# A nanobody against a Lactobacillus hydrolase

The surface covered by the binder was mostly helical: the face of one helix, lined with polar and acidic side chains, flanked by part of another helix and a stretch near the N-terminus. It belonged to an alpha/beta fold hydrolase from Lactobacillus, possibly one domain of the protein, and the binder was a nanobody.

Target sequence: MLFETSDNIKINYKLTGKGKTIVLVNGFGAYQEIWSAQVSFLNNLGYQVLTYDHRNMGKSQRTEKGHNIVRLTQDLEELISFLKIKQATFMGHSMGASIIFCLIKKMANCS

Starting nanobody: EVQLVESGGGVVQPGGSLRLSCVASRIDDDLDFVAWYRQTPGNQRDWLATIINGRTPYYADSVKGRFTVSRDNAKNTVYLQMNSLRPEDTALYYCRDLLRKYWGQGTLVTVSS

Modelled complex:
């Protein structure tokens, strides 16, 4: 499925399962299918799982715009707000962990 | 059908300030996920700023430090405070509800001596 960011970049995402939401955030150069076994496992445990491809990666739109942690964090926050996800557990590695920390910092500073 | 209304545009000198407002025409449309854009003739609309969940702001590099996006929850209004305006900021300014994909009609800002 596709979501269009505020700067008009199409992000490919998958939302599967039901229950509490877990968001899996890719590292640099990875794509959401790397999580396929984890998604199946978590769905079977009764979790809803969100995966997505970063801009310029996987099935998301190719672009030269926004190759920085702040924009990648914004893309994630825009996506979860578009999907009306109010609470989620975030899991990530490498660059994905950096995005998650940036998101937490941004949300804490605005509350 | 008009879903969003921008206001606050006008003529201002370089270095001046303006505050733009964006309101929903429907009272039950919360403006939780809103972005501001500007457009000059012959060009695409350029993204400027986004406010997410009525509280988390993000800015394009071209306006960071000069423009501030905010939401007044009591009035269900999103603002764009524009400071240190330059002639290159002259454009038609739009707000967009990113959840419902609505555009406003635009408000003109002219920065001229």
């Amino acid at each position: 499925m596709l979501f269009e960011t505020s700067d008009n970049i199409k992000i490919n995402y998958k939302l599967t399962g039901k229950g509490k939401t877990i968001v899996l955030v890719n590292g640099f150069g990875a794509y959401q299918e790397i999580w396929s076994a984890q998604v199946s496992f978590l769905n079977n445990l009764g979790y809803q799982v969100l995966t997505y491809d970063h801009r310029n990666m996987g099935k998301s739109q190719r672009t030269e715009k926004g190759h920085n942690i702040v924009r990648l964090t914004q893309d994630l926050e825009e996506l979860i707000s578009f999907l009306k996800i109010k609470q989620a557990t975030f899991m990530g590695h490498s660059m994905g962990a950096s995005i998650i920390f940036c998101l937490i910092k941004k949300m804490a500073n605005c509350s | 059908e008009v879903q969003l209304v921008e206001s606050g545009g006008g003529v201002v000198q370089p270095g001046g300030s303006l505050r733009l407002s964006c309101v929903a025409s429907r009272i039950d449309d919360d403006l939780d996920f809103v972005a501001w854009y500007r457009q000059t003739p012959g060009n695409q609309r350029d993204w400027l700023a986004t406010i997410i969940n009525g509280r988390t702001p993000y800015y394009a590099d071209s306006v960071k430090g000069r423009f501030t996006v905010s939401r007044d929850n009591a009035k269900n209004t999103v603002y764009l405070q524009m400071n240190s305006l330059r002639p290159e900021d002259t454009a038609l300014y739009y707000c967009r509800d990113l959840l419902r994909k609505y555009w406003g009609q635009g408000t003109l800002v002219t920065v001229s001596s």

All structures and binding outcomes here came from computation, and none was measured. Numbering runs sequentially along each chain rather than following an antibody scheme. Each candidate was built from, and compared with, the best design up to that point, called the working design.

## CDR2 and the target's helices

The first candidate combined T50P and R55S. The binder's T50 had hydrogen-bonded to the target's S6 and Q74, while R55 only grazed M107 and C110. The pair was predicted to weaken binding greatly, and no reliable pose emerged. Proline lacks threonine's hydroxyl and constrains the backbone, a plausible cause, though the two effects could not be separated.

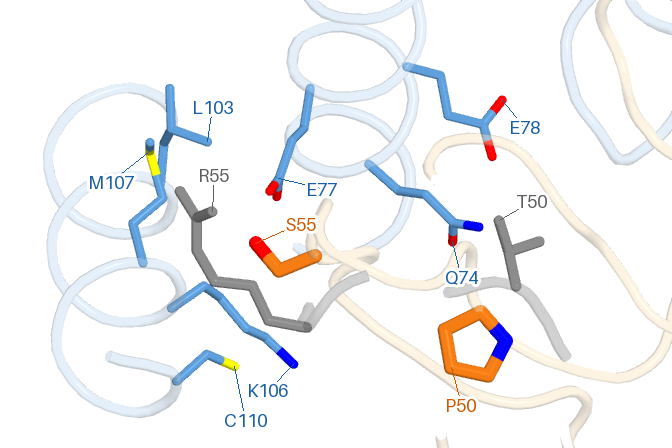
T50P and R55S laid onto the earlier pose near target Q74, E77, M107 and C110, with old side chains gray, new ones orange and target residues blue. Throughout, dashed lines are the polar contacts of just the one model drawn; the discussion ignores those that don't recur across predictions.

Next came T56N with Y58I. Both original residues hydrogen-bonded to the target's E77; T56 also lay against E77 and C110, and Y58 against V70, Q74 and K106. This candidate was expected to be a much weaker binder. Its placement was uncertain, perhaps because both partners of E77 had changed at once.

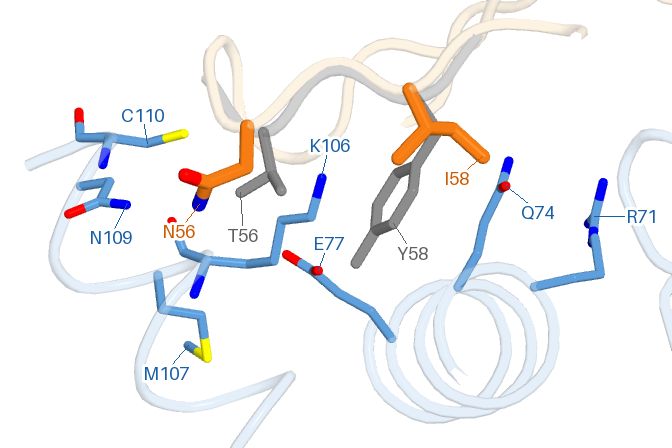
T56N and Y58I laid onto the earlier pose beside target Q74, E77, K106 and C110.

P57R replaced a proline that rested on the target's C110. It was predicted to strengthen binding and entered the working design. The arginine hardly touched K106, but the binder's F33 now reached F3 and Y58 settled against E77, while N53 lost its hydrogen bond to S81. Removing proline may have let the loop adjust.

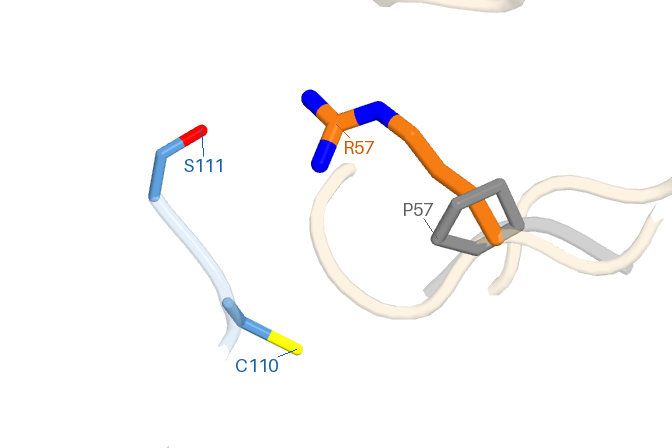
P57R beside target C110 and S111.

## CDR3 and the edge of the site

L99N and K101R were tried together. The binder's L99 had leaned on the target's F82, and K101 had no consistent partner. The result was expected to be a much stronger binder, and both replacements were kept. N99 hydrogen-bonded to K84, while R101 lay against E4 and hydrogen-bonded to its backbone. Polar links on both sides of the loop may have steadied it, though neither replacement could claim the credit alone.

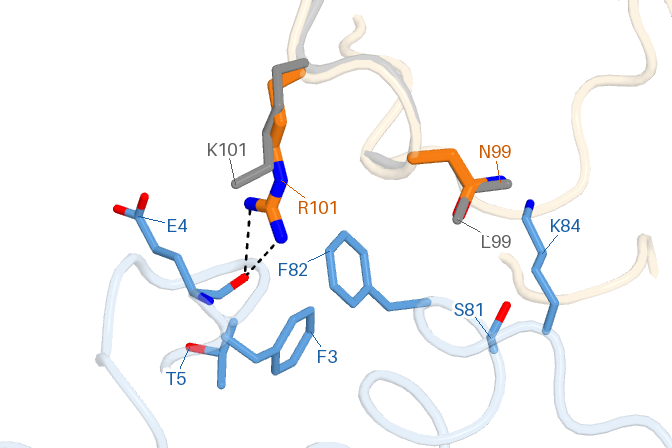
L99N and K101R among target F3, E4, S81, F82 and K84.

## Around the target's Q74 and S6

Y58S removed the ring that covered the target's V70, Q74 and K106 and hydrogen-bonded to E77. Predicted binding weakened sharply. Serine still touched Q74 and formed hydrogen bonds to Q74 and K106, but it missed V70 and E77. The binder also lost the hydrogen bonds from T50 to Q74 and from R57's backbone to K106. Small polar contacts apparently could not replace tyrosine's reach and surface.

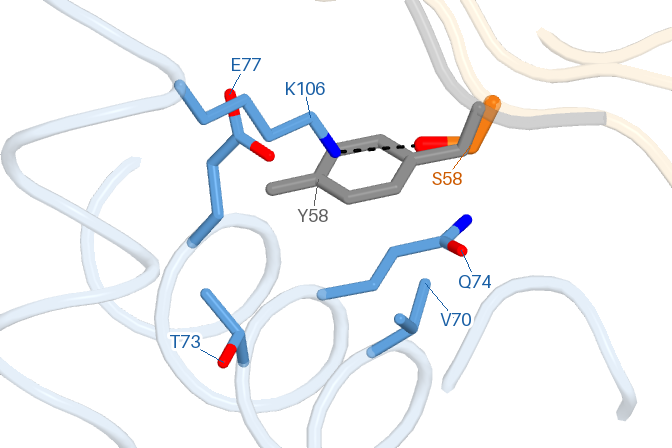
Y58S facing target V70, Q74, E77 and K106.

T50K put a long, positive side chain where threonine had hydrogen-bonded to the target's S6 and Q74. It was expected to be a far weaker binder, with no dependable pose. Although the acidic E78 was nearby, lysine may have been too long for the space.

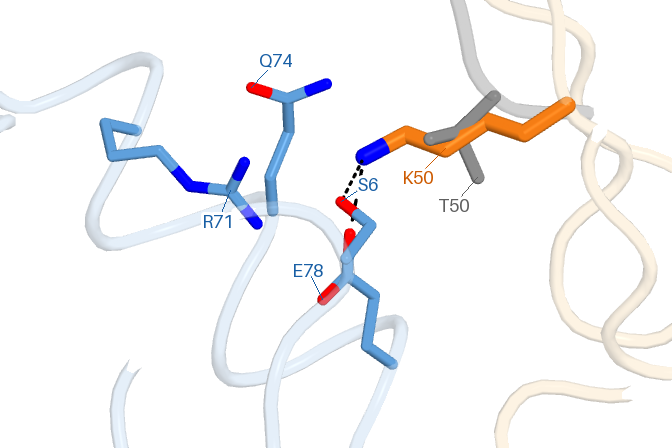
T50K near target S6, R71, Q74 and E78.

Y58P exchanged the tyrosine spanning the target's V70, Q74, E77 and K106 for proline. This was predicted to weaken binding severely, and the complex could not be modelled with confidence. Proline offers neither a broad face nor a hydrogen-bond donor, and it might also have distorted the backbone.

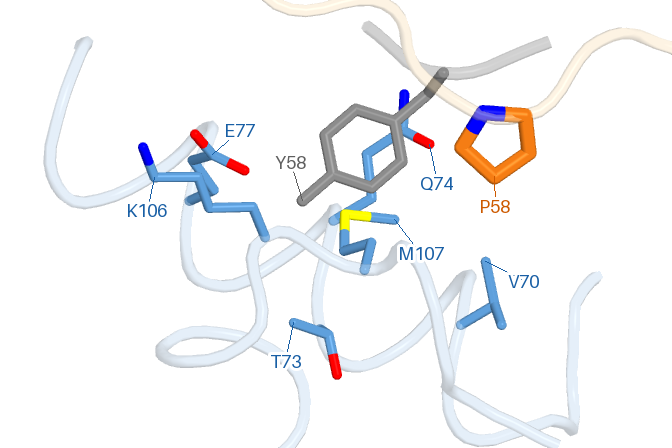
Y58P opposite target V70, Q74, E77 and K106.

In CDR3, L98F enlarged a leucine that sat against the target's S6. The candidate was expected to be a much weaker binder. No trustworthy arrangement was found, so crowding by the rigid ring was only a possible explanation.

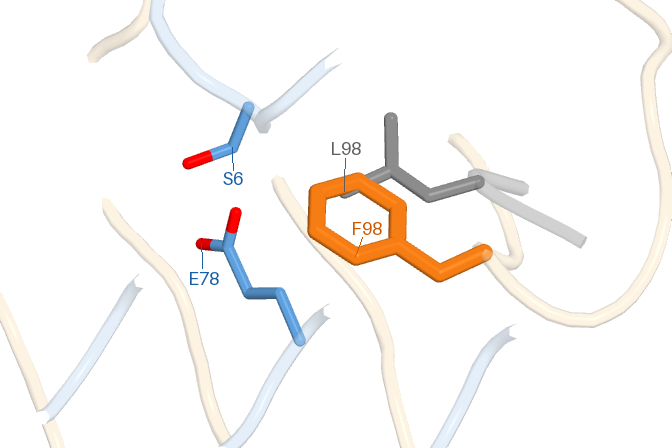
L98F beside target S6 and E78.

Y58W came with R101W, changing both the tyrosine at the target's V70, Q74, E77 and K106 and the arginine at E4. Together they were predicted to weaken binding greatly, leaving the pose unresolved. Tryptophan is aromatic but differs from tyrosine in shape and lacks its hydroxyl; either replacement could have been responsible.

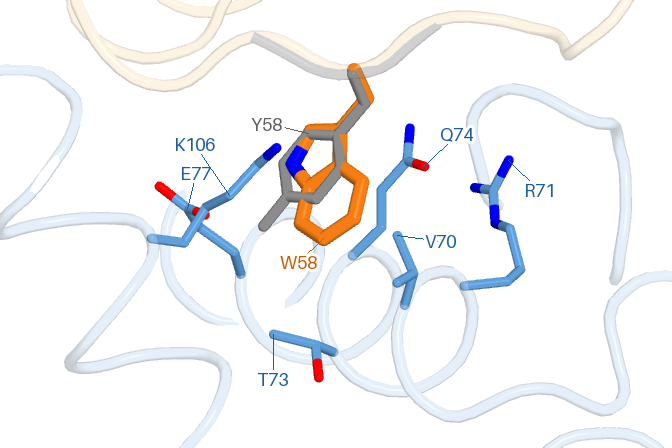
Y58W laid onto the earlier pose near target V70, Q74, E77 and K106.

## CDR2 from K106 to Q74

R57M altered a binder residue whose backbone hydrogen-bonded to the target's K106. Predicted binding was essentially unchanged, and arginine stayed. Methionine made the same backbone bond, suggesting that the earlier gain came from losing proline rather than adding charge.

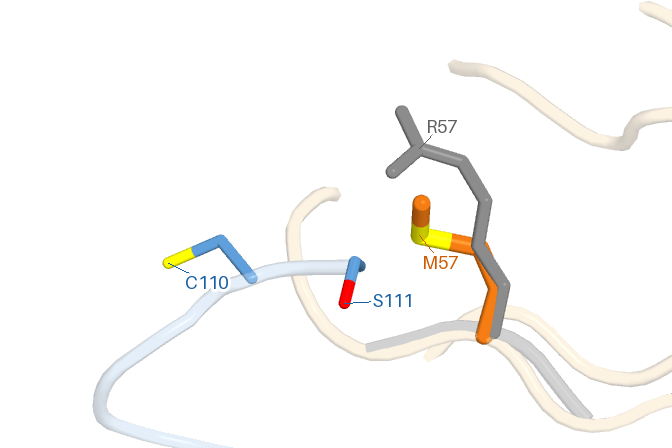
R57M next to target C110 and S111.

T50R again replaced the threonine linked to the target's S6 and Q74. It was expected to be a much weaker binder and had no convincing pose. Like lysine, arginine probably brought too much length, or an unwelcome charge, to a place that suited a short polar group.

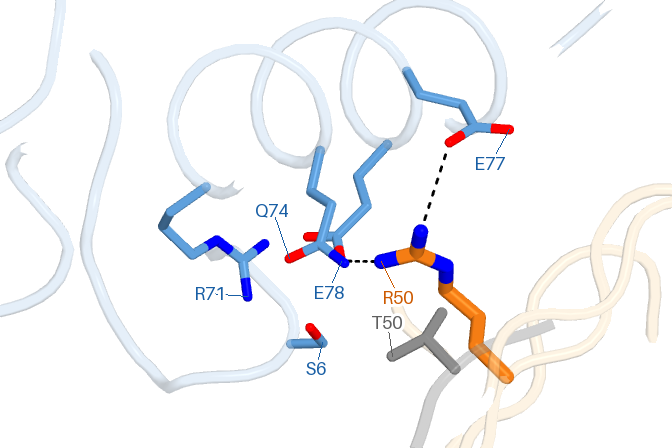
T50R among target S6, R71, Q74, E77 and E78.

## CDR1 and the target's S81

F33A and V34A trimmed neighbouring binder residues. F33 had contacted the target's F3, E78, S81 and F82, whereas V34 had no lasting contact. The pair was predicted to strengthen binding and was carried forward. A33 merely brushed S81, A34 stayed clear of the target, and T50 lost its bond to S6. However, T56 reached M107, and N99 gained hydrogen bonds to the side chain and backbone of S81. Less bulk may have let the other loops seat better, though the two replacements were not tested separately.

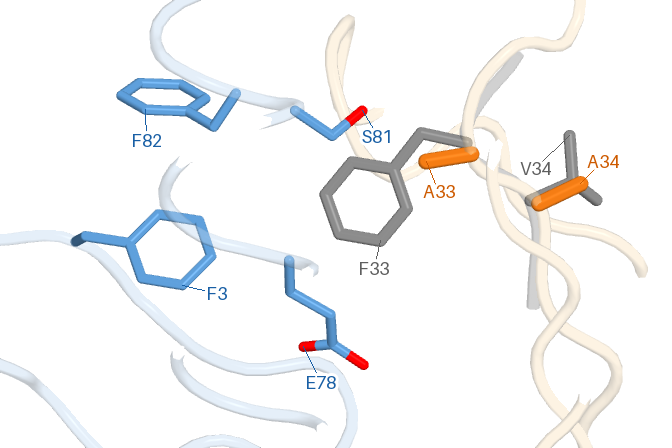
F33A and V34A near target F3, E78, S81 and F82.

## Across the target's helical face

Y58Q was paired with R101K. The tyrosine had contacted the target's V70, Q74, E77 and K106, and the arginine had hydrogen-bonded to the backbone of E4. This candidate was expected to be a far weaker binder, without a credible pose. Glutamine can hydrogen-bond but has no ring, a likely handicap, although lysine may have contributed.

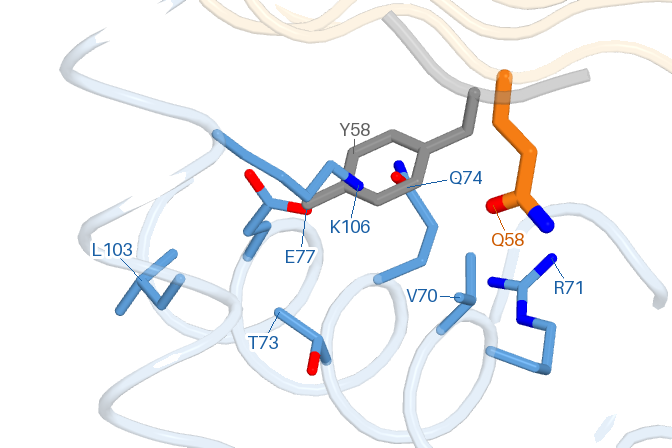
Y58Q facing target V70, Q74, E77 and K106.

Y58H, on its own, put a smaller aromatic ring in place of that same tyrosine. It was predicted to weaken binding drastically, and the pose was again unreliable. A ring alone seemed insufficient: histidine probably could not cover V70 while also reaching E77.

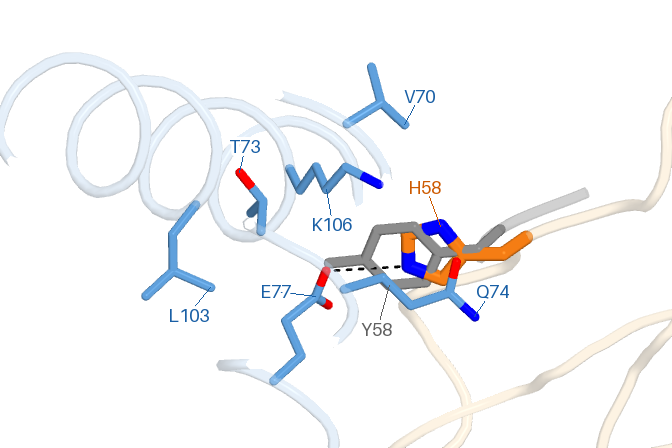
Y58H near target V70, Q74, E77 and K106.

A33L and N99Y changed the alanine that skimmed the target's S81 and the asparagine that hydrogen-bonded to S81 and the backbone of F82. The candidate was expected to bind about as well as the working design and was not adopted. L33 rested on E78 and F82, Y99 rested on F82 and K84, and T50 gained hydrogen bonds to S6 and E78. Meanwhile T56 left M107, and R101 lost its backbone bond with E4. The gains and losses seemed to cancel.

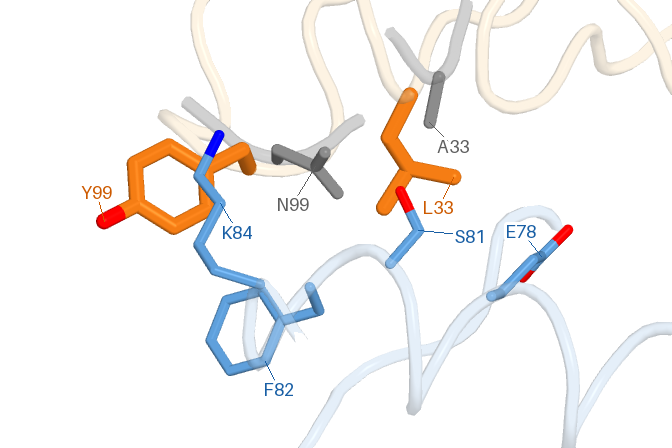
A33L and N99Y beside target E78, S81, F82 and K84.

## The tip of CDR2

R55I replaced an arginine lying against the target's C110. It was predicted to strengthen binding and joined the working design. Isoleucine kept that contact, and the binder's L98 now touched E78. A compact, nonpolar side chain may have suited the cysteine and nearby M107 better than a flexible, charged one, though the contacts changed little.

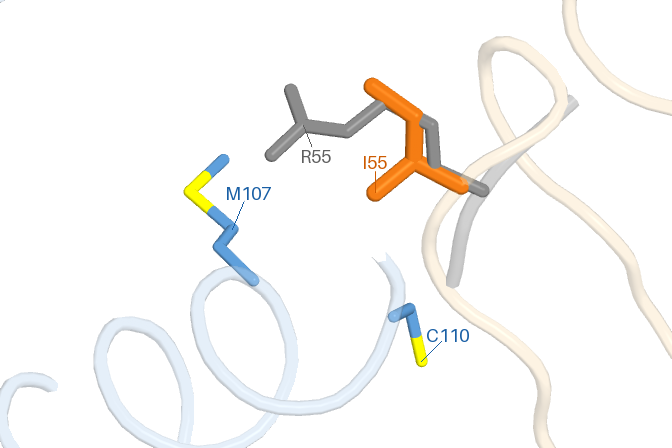
R55I beside target M107 and C110.

T56I removed the hydroxyl of a threonine that hydrogen-bonded to the target's E77 and contacted E77, K106 and M107. It was expected to be a weaker binder. Isoleucine lay against E77 and C110, and Y58 gained packing with E77, but the hydrogen bond from position 56 was gone, along with its contacts to K106 and M107. The carboxylate apparently favored a donor here.

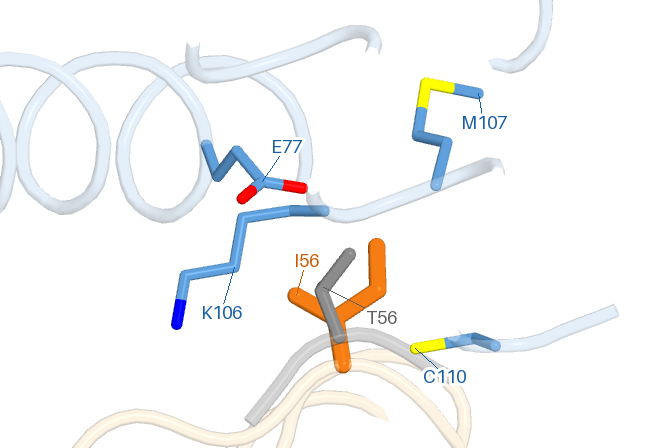
T56I among target E77, K106, M107 and C110.

## CDR3 and CDR1 at the rim

L98V and R101Y changed the leucine touching the target's S6 and E78 and the arginine that lay along E4 and bonded to its backbone. They were predicted to weaken binding greatly, and no firm pose was obtained. Valine may have fallen short of its partners, or tyrosine may have failed to replace arginine's hydrogen bond.

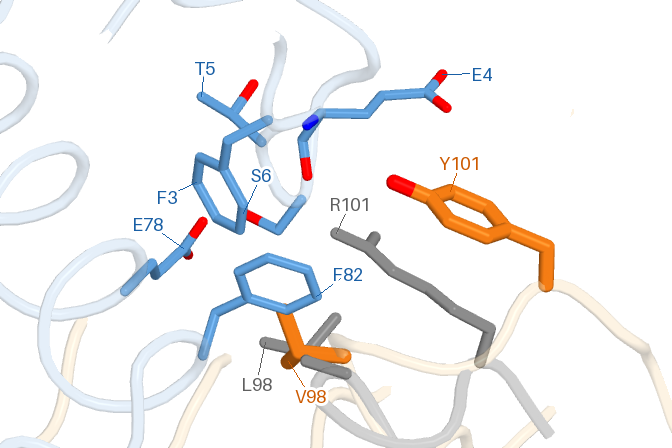
L98V and R101Y laid onto the earlier pose near target E4, S6, E78 and F82.

A33P replaced the binder alanine that only just reached the target's S81. The candidate was expected to be a much weaker binder. Proline pressed against S81 and R101 gained a salt bridge with E4, but T56 lost M107, L98 lost E78, and N99 lost its bond to the backbone of S81. Proline's rigid backbone may have shifted how the whole binder sat.

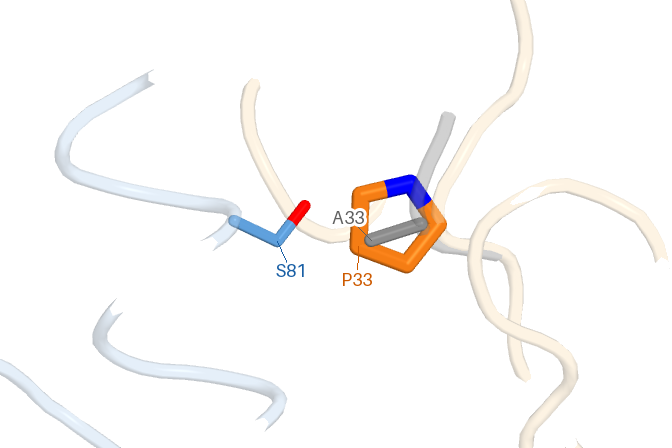
A33P next to target S81.

## What the target asked of a binder

The best design overall carried F33A, V34A, R55I, P57R, L99N and K101R. It had a confidently modelled interface and was expected to be a much stronger binder than the starting nanobody.

Final nanobody: EVQLVESGGGVVQPGGSLRLSCVASRIDDDLDAAAWYRQTPGNQRDWLATIINGITRYYADSVKGRFTVSRDNAKNTVYLQMNSLRPEDTALYYCRDLNRRYWGQGTLVTVSS

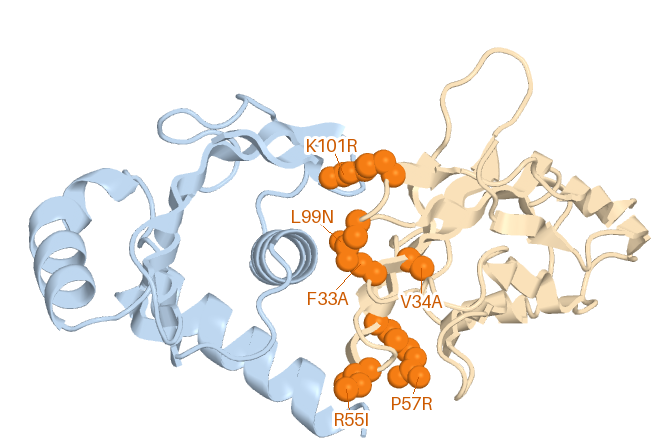
The whole final complex, with the target pale blue, the binder pale orange and side chains that differ from the start as orange spheres.

The predictions favored a core built on CDR2: tyrosine at binder position 58, spanning the target's V70, Q74 and K106 and bonding to E77, with short hydroxyl-bearing threonines at 50 and 56 for Q74 and E77. Isoleucine suited 55, against C110, while 57 worked through its backbone and accepted arginine or methionine. The binder's Y37, W47 and I52 also contacted S6, Q74 and E77/E78 respectively, but were never varied.

Around that core, the predictions favored leucine at 98 against S6 and E78. They also favored asparagine at 99 with arginine at 101, bonding to S81 and the backbone of E4, and alanines at 33 and 34, each supported as a pair. They argued against every tested substitute for Y58, long positive side chains at 50, loss of the hydroxyl at 56, phenylalanine at 98, and proline at 33 or 57.